Q: The target is an archaeal aspartyl protease: MKFAYQNGLPLIPIVIKGKAGKISLNAHIDFAASKTLVPQKIASELELTLKGHVPIAIASGVSLMPLYKAKVIILDKELELSIICSDLPKESPVNSILGRDVLDIFKVCLDGKKEEITFFNP

The starting binder is a nanobody: QVQLVETGGGLVQPGGSLKLSCAASGSLSNLLAMGWYRQAPGKQRELVATMTKNGKTYSEDSVKGRFTISRDNAKNTVYLQMNSLKPEDTAVYYCNAIVFRKDIEDYWGQGTQVTVSS

Co-folded model of the target and the binder:
């Protein structure tokens, strides 16, 4: 299955589900991230269950990040995951990150010359 | 499995102090953080204070200067010293531990009641 880059970035449509509904986002593919991250408001809008806080390494050091239980839908697969609900810096070109917690269940290719994302056998 | 046992809750007058303890037992390899959350009736559970495995602490602004988290590494126990207690601190206080094995695992104690009242 193939997706074009969006504004030069490898973004993938995902759906986050909680007790209070669901929200669609475009998440940036980031193999350097261990955890998927969505905006802070998603936790309250969907009434996600808080699991706790974990230290996450970022460029400026270590930051404590809130984890929530959520269902993540990608390529018609529903995954129950612990995700971070926290805002990226305003300078970030994206508001959501798709981390290895999701990416590791797929074989994924980013073709920068074609600006194309390929998921193999999803 | 991780088991968490909270002690030290009770009834206290405004301005008083309490010290909560949370003893952890079981498989604590790859512990990322241990800390305290609280939940008042009709409210969502909120972070009070937590400490990472490396000893870095984080506290909610409403309790900074009044509550201090500490840890005894030899006993896998975290403490919450609560001073200058106010009626709005009334809640059930829960210990939490975050462990990484294959994925992030969260463990919670059963909670200890703190009541601040005249």
């Amino acid at each position: 299955m193939k997706f074009a880059y969006q504004n030069g970035l490898p973004l993938i449509p995902i759906v986050i589900k909680g007790k209070a509904g669901k929200i669609s986002l475009n998440a940036h593919i980031d193999f350097a991230a261990s955890k998927t991250l969505v905006p802070q408001k998603i936790a309250s809008e969907l009434e996600l269950t808080l699991k706790g806080h974990v230290p996450i390494a970022i460029a400026s050091g270590v930051s404590l990040m809130p984890l929530y239980k959520a269902k993540v839908i990608i390529l018609d697969k529903e995954l129950e995951l612990s995700i971070i609900c926290s805002d990226l810096p305003k300078e970030s070109p994206v508001n959501s990150i798709l981390g290895r917690d999701v990416l590791d269940i797929f074989k994924v290719c980013l073709d920068g010359k074609k600006e194309e994302i390929t998921f193999f056998n999803p | 499995q991780v088991q968490l046992v909270e002690t030290g809750g009770g009834l206290v007058q405004p301005g008083g102090s309490l010290k909560l303890s949370c003893a952890a037992s079981g498989s604590l390899s790859n512990l990322l953080a241990m800390g305290w959350y609280r939940q008042a009736p009709g409210k969502q559970r909120e972070l009070v204070a937590t400490m990472t495995k490396n000893g870095k602490t984080y506290s909610e602004d409403s309790v900074k200067g009044r509550f201090t988290i500490s840890r005894d590494n030899a006993k896998n126990t975290v403490y919450l010293q609560m001073n200058s207690l106010k009626p709005e601190d009334t809640a059930v206080y829960y210990c939490n531990a975050i462990v990484f094995r294959k994925d992030i695992e969260d463990y919670w104690g059963q909670g200890t009641q703190v009541t601040v009242s005249s």

Where do they meet?

A: Mainly along the target's strands, around Lys51 to Pro55, Leu64 and Leu67. The nanobody uses CDR2, CDR3 and framework residues. Numbering is sequential along each chain, not by an antibody scheme. All structures and outcomes here are computed, not measured.

Q: The first step makes Thr52Tyr and Lys56Phe in the binder's CDR2. Thr52 rests on target Pro55, and Lys56 grazes target Val62. What happens?

A: The modelled interface deteriorates sharply, with no reliable pose. Two aromatic rings may be too bulky here.

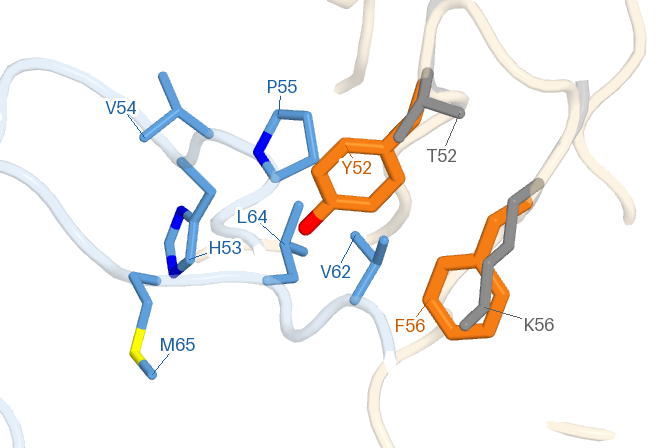
Thr52Tyr and Lys56Phe overlaid on the earlier pose near target Pro55 and Val62, with old side chains gray, new ones orange and target residues blue. Each close-up shows one of several predicted models, with close polar atoms joined by dashes; a bond that most other predictions lack is treated as absent in the text.

Q: What about Tyr58Lys with Asp106Gly? Tyr58 in CDR2 covers target Leu64, while Asp106 in CDR3 forms a salt bridge with target Lys51.

A: The pair is predicted to bind far worse. In a different pose, Lys58 hydrogen-bonds to the target's Val62 backbone and Gly106 has no stable contact. Either lost interaction could matter.

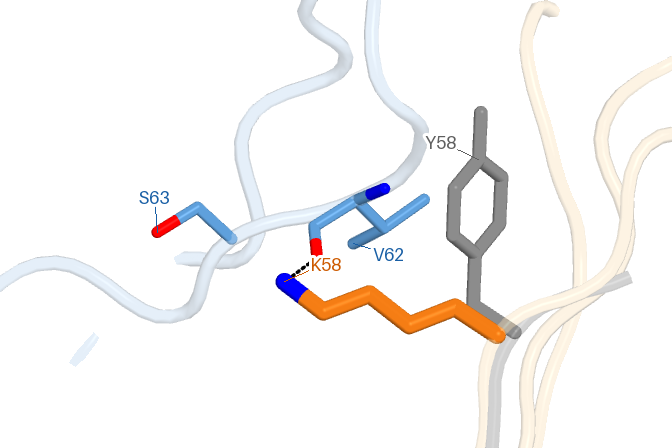
Tyr58Lys near target Val62 and Ser63, with the old binder overlaid on the new pose.

Q: And Asp106Gly with Ala33Trp, where the CDR1 alanine brushes target His53?

A: That greatly underperforms in silico. Trp33 reaches target Pro55 and the His53 backbone, but despite several new hydrogen bonds, the salt bridge goes and binder Thr50 and Thr52 lose their packing. The gains apparently cannot compensate.

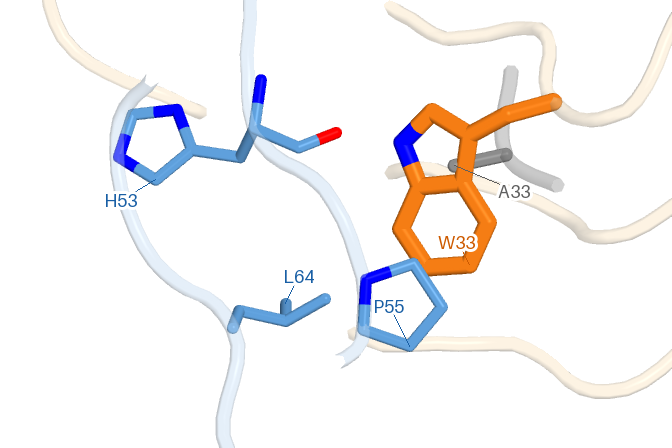
Ala33Trp beside target His53, Pro55 and Leu64.

Q: Binder Thr50 and Tyr58 both touch target Leu64. How do Thr50Gln and Tyr58Leu fare?

A: They give a much poorer predicted binder. Both new residues contact target His53, and Leu58 still meets target Leu64, so the contacts leave the drop unexplained.

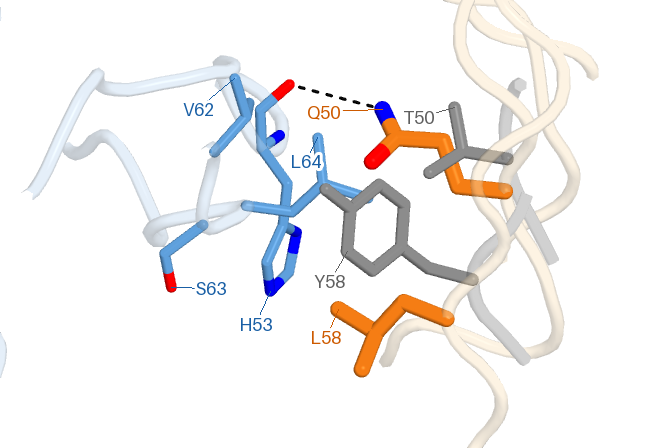
Thr50Gln and Tyr58Leu near target His53 and Leu64.

Q: Suppose Thr52Ser and Tyr58Asn shrink the side chains lying on target Pro55 and Leu64?

A: Predicted binding is far worse, and no dependable pose emerges. Smaller polar groups probably cover these nonpolar residues poorly.

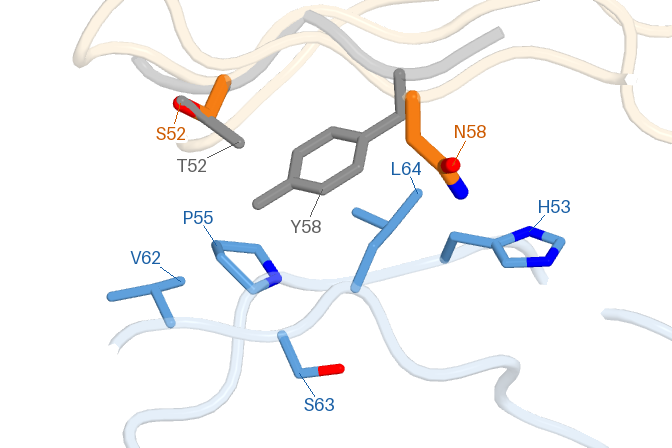
Thr52Ser and Tyr58Asn overlaid on the earlier pose near target Pro55 and Leu64.

Q: What of Ala33Phe with Tyr58Lys, at the positions facing target His53 and Leu64?

A: Together they are predicted to be very harmful. The pose is uncertain, though crowding at 33 or losing the ring at 58 could be responsible.

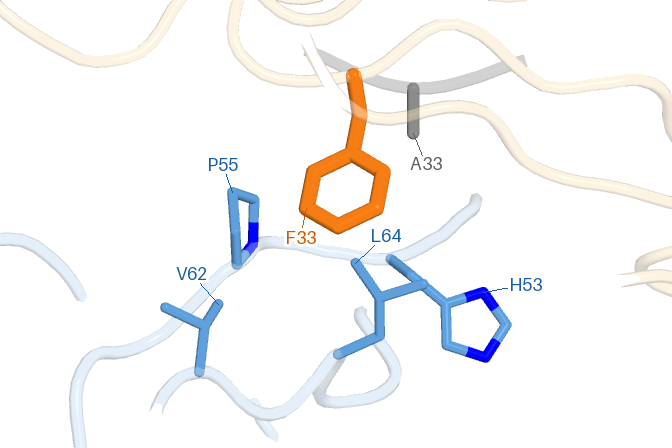
Ala33Phe beside target His53 and Pro55.

Q: Next come Thr52Leu, over target Pro55, and Ile104Leu, whose CDR3 isoleucine leans on target Leu67. Any change?

A: They look harmless in silico but bring no clear gain, so the start remains the working design. Both leucines keep the old contacts, suggesting some tolerance for aliphatic replacements.

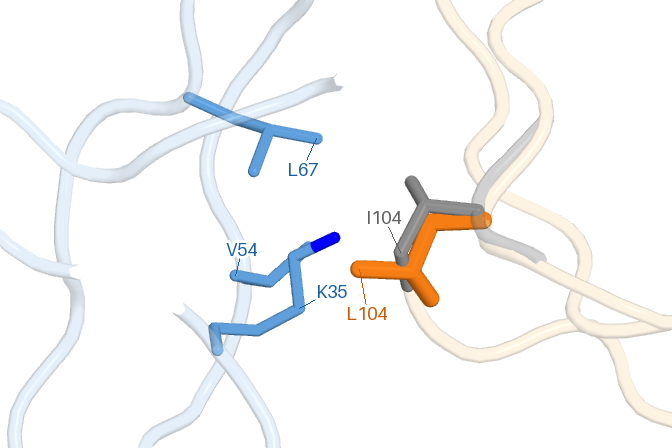
Ile104Leu among target Lys35, Val54 and Leu67.

Q: How about Leu32Asp and Asn96Glu? Leu32 in CDR1 skims target Val54 and Pro55; Asn96 in CDR3 hydrogen-bonds to the target's Lys51 backbone.

A: The modelled interface deteriorates badly, leaving no trustworthy pose. Charge may suit neither spot: one is nonpolar, and at the other glutamate cannot donate a hydrogen bond as asparagine can.

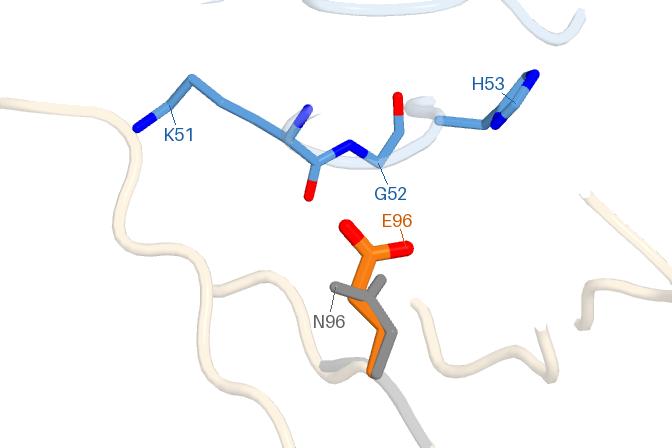
Asn96Glu overlaid on the earlier pose near target Lys51, Gly52 and His53.

Q: And Thr50Pro with Tyr58Ala, replacing both contacts to target Leu64?

A: This is predicted to bind worse. Pro50 meets target Val62 and Leu64, but Ala58 makes little contact. The pose shifts, costing framework Tyr37 its hydrogen bond to the target's His53 backbone and some packing, which may explain the decline.

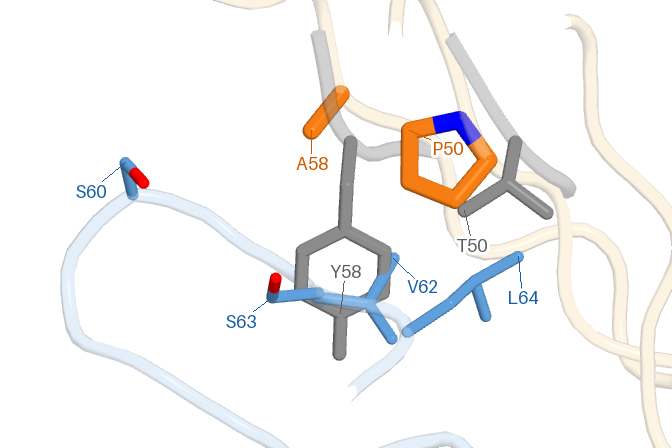
Thr50Pro and Tyr58Ala near target Val62 and Leu64, with the old binder overlaid on the new pose.

Q: What if Tyr58Glu and Asp106Leu change the partners of target Leu64 and Lys51?

A: The variant underperforms heavily in silico and finds no convincing pose. A charge beside leucine and a bulky hydrophobe beside lysine are both plausible mismatches.

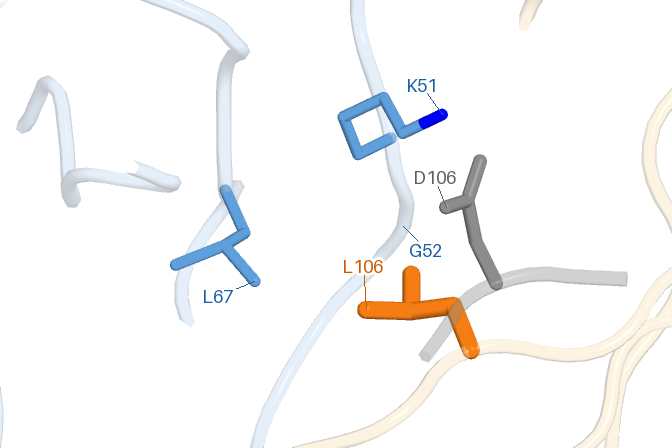
Asp106Leu near target Lys51, Gly52 and Leu67.

Q: Ile98 in CDR3 sits against target Gly52 and Val54. What does Ile98Val do alongside Asp106Gly, opposite target Lys51?

A: The result is a far poorer predicted binder, with its placement unresolved. Glycine may loosen the loop, but the two effects cannot be separated.

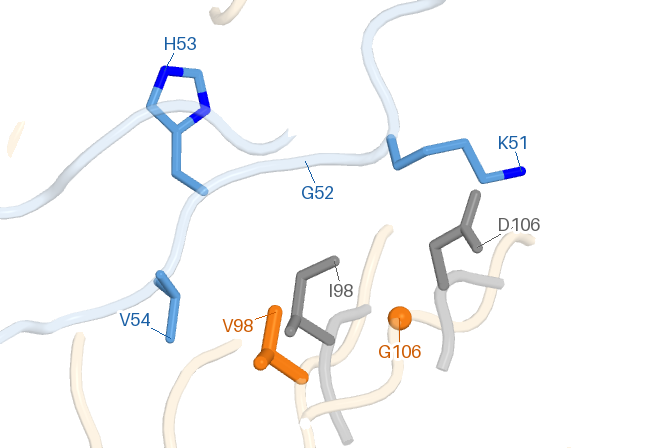
Ile98Val and Asp106Gly along target Lys51 to Val54.

Q: Then Thr52Val and Asp106Glu, facing target Pro55 and Lys51?

A: These are predicted to be very harmful, with no reliable pose to show why. Keeping shape at 52 and charge at 106 is apparently insufficient.

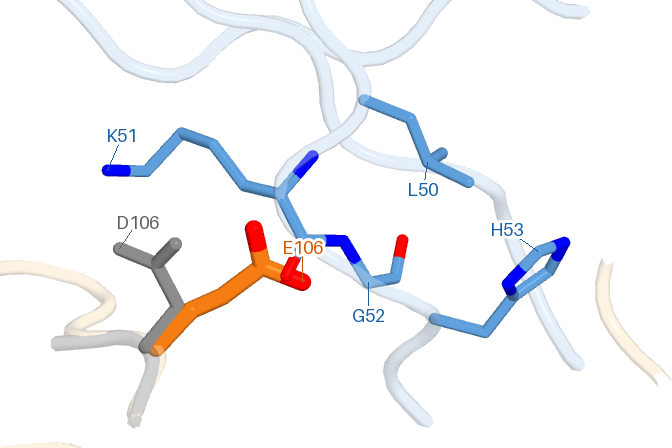
Asp106Glu overlaid on the earlier pose near target Leu50 to His53.

Q: Met34 in CDR1 has no lasting target contact. What about Met34Val plus Ile98Val, beside target Gly52 and Val54?

A: Predicted binding falls steeply, and the pose is undetermined. Residue 34 usually points into a nanobody's core, so replacing it might disturb the loops' support.

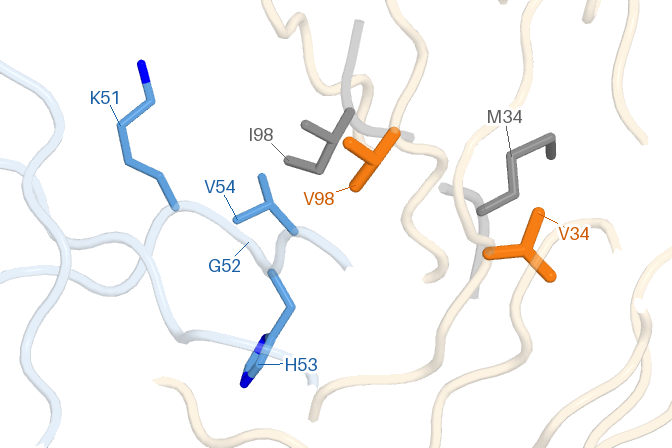
Met34Val and Ile98Val with target Lys51 to Val54.

Q: How do Ile104Pro and Asp106Ala fare, where the old residues meet target Leu67 and Lys51?

A: The modelled interface improves, and this becomes the working design. Pro104 lies against target Leu67 and Ser82, with backbone hydrogen bonds to target Lys51 and Ser82. Ala106 still touches that lysine, while binder Asp103 takes over the salt bridge and binder Leu32 settles on target Val54. Proline may stiffen CDR3 in a favorable shape, though neither replacement is tested alone.

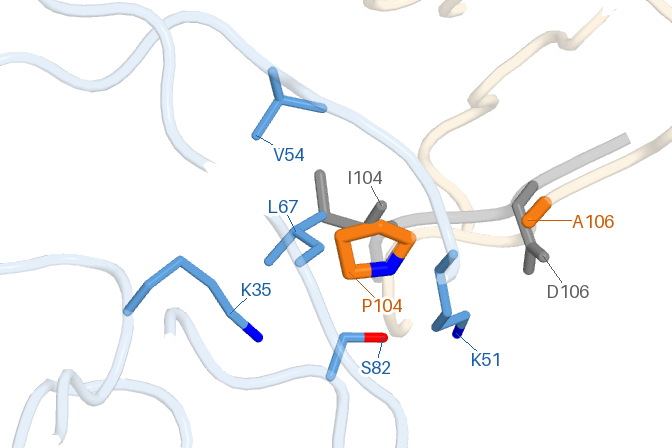
Ile104Pro and Asp106Ala near target Lys51, Leu67 and Ser82.

Q: From there, what about Thr52Ile, on target Pro55, with Ile98Val, on target Gly52 and Val54?

A: The pair outperforms the working design in silico and is carried forward. Ile52 keeps target Pro55, Val98 keeps target Val54, and framework Trp108 gains target Leu50. Isoleucine may suit the nonpolar proline ring. Ile98Val also appears in two losing pairs, so context probably matters.

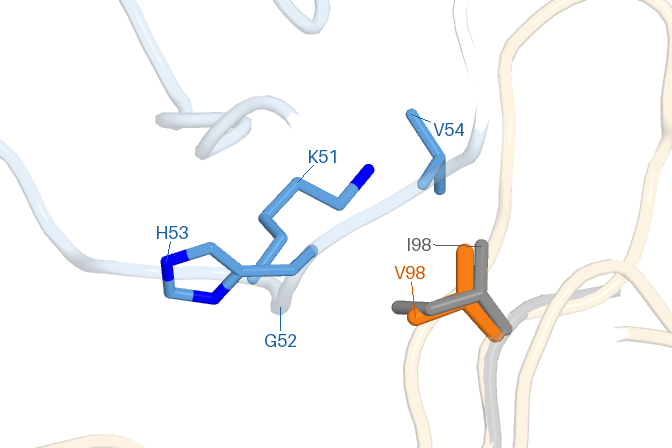
Ile98Val beside target Gly52 and Val54.

Q: And Tyr58Asn with Glu105Arg? Tyr58 still covers target Leu64, and Glu105 in CDR3 only brushes target Lys51.

A: That is predicted to bind much worse. The new residues keep those contacts, but binder Leu32 and Trp108 lose target Val54 and Leu50, respectively. Asparagine may be a poor substitute for the broad ring.

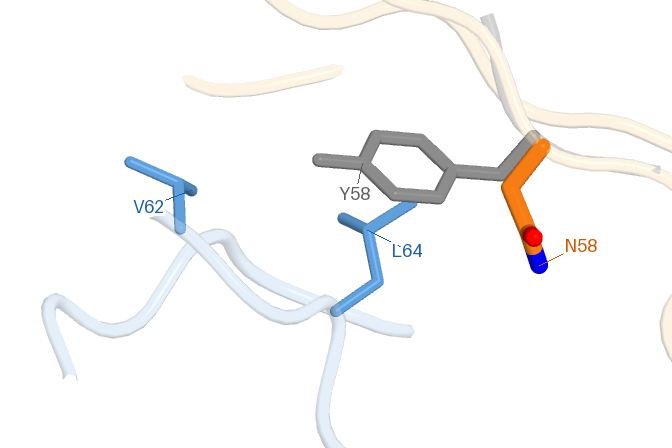
Tyr58Asn near target Val62 and Leu64.

Q: What about Leu32Phe and Ala106Ser, where the old residues touch target Val54 and Lys51?

A: The modelled interface deteriorates greatly. Phe32 adds target Pro55 and Ser106 bonds to the target's Lys51 backbone, but binder Val98 loses target Val54. The larger ring perhaps displaces it.

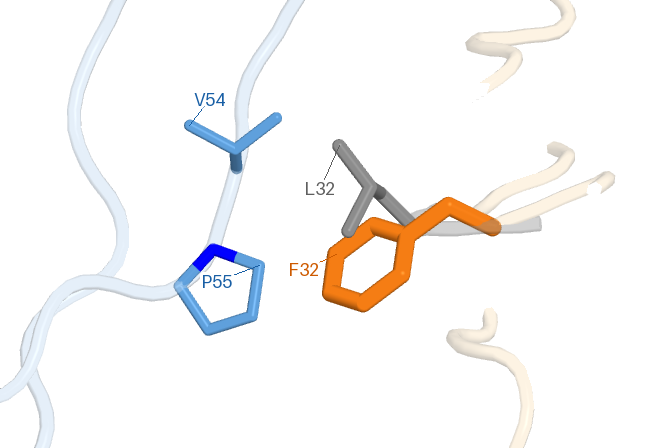
Leu32Phe beside target Val54 and Pro55.

Q: Which design comes out best?

A: The one carrying Thr52Ile, Ile98Val, Ile104Pro and Asp106Ala: QVQLVETGGGLVQPGGSLKLSCAASGSLSNLLAMGWYRQAPGKQRELVATMIKNGKTYSEDSVKGRFTISRDNAKNTVYLQMNSLKPEDTAVYYCNAVVFRKDPEAYWGQGTQVTVSS

It is predicted to bind far better than the start, with a confidently modelled interface.

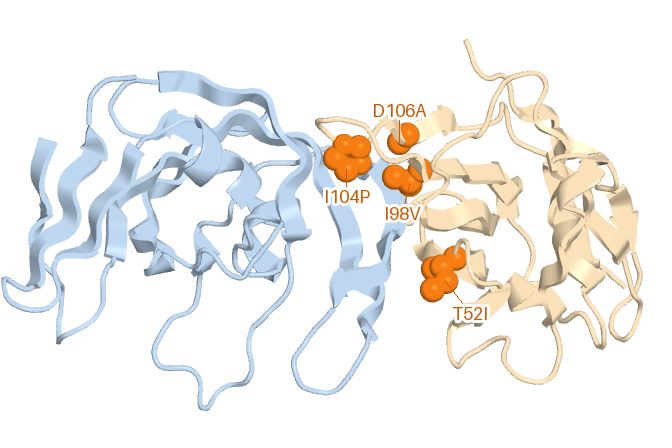
The final complex, with the target pale blue, the binder pale orange and side chains that differ from the start as orange spheres.

Q: So what does this target want from a binder?

A: The predictions favor nonpolar cover for its strands: binder Leu32 and Val98 on target Val54, an aliphatic residue at 52 on target Pro55, and binder Thr50 and Tyr58 on target Leu64. Framework Tyr37, Leu47 and Trp108 cover the target's Leu50 to His53 stretch, whose backbone takes hydrogen bonds from binder Tyr37 and Asn96. In CDR3, they favor Pro104 together with a small Ala106, and an acidic Asp103 pairing with target Lys35 and Lys51.

They disfavor replacing binder Tyr58, placing aromatics at 32, 33 or 52, adding acids at 32 and 96, and using glycine at 106. Each warning comes from paired replacements, so individual blame remains uncertain.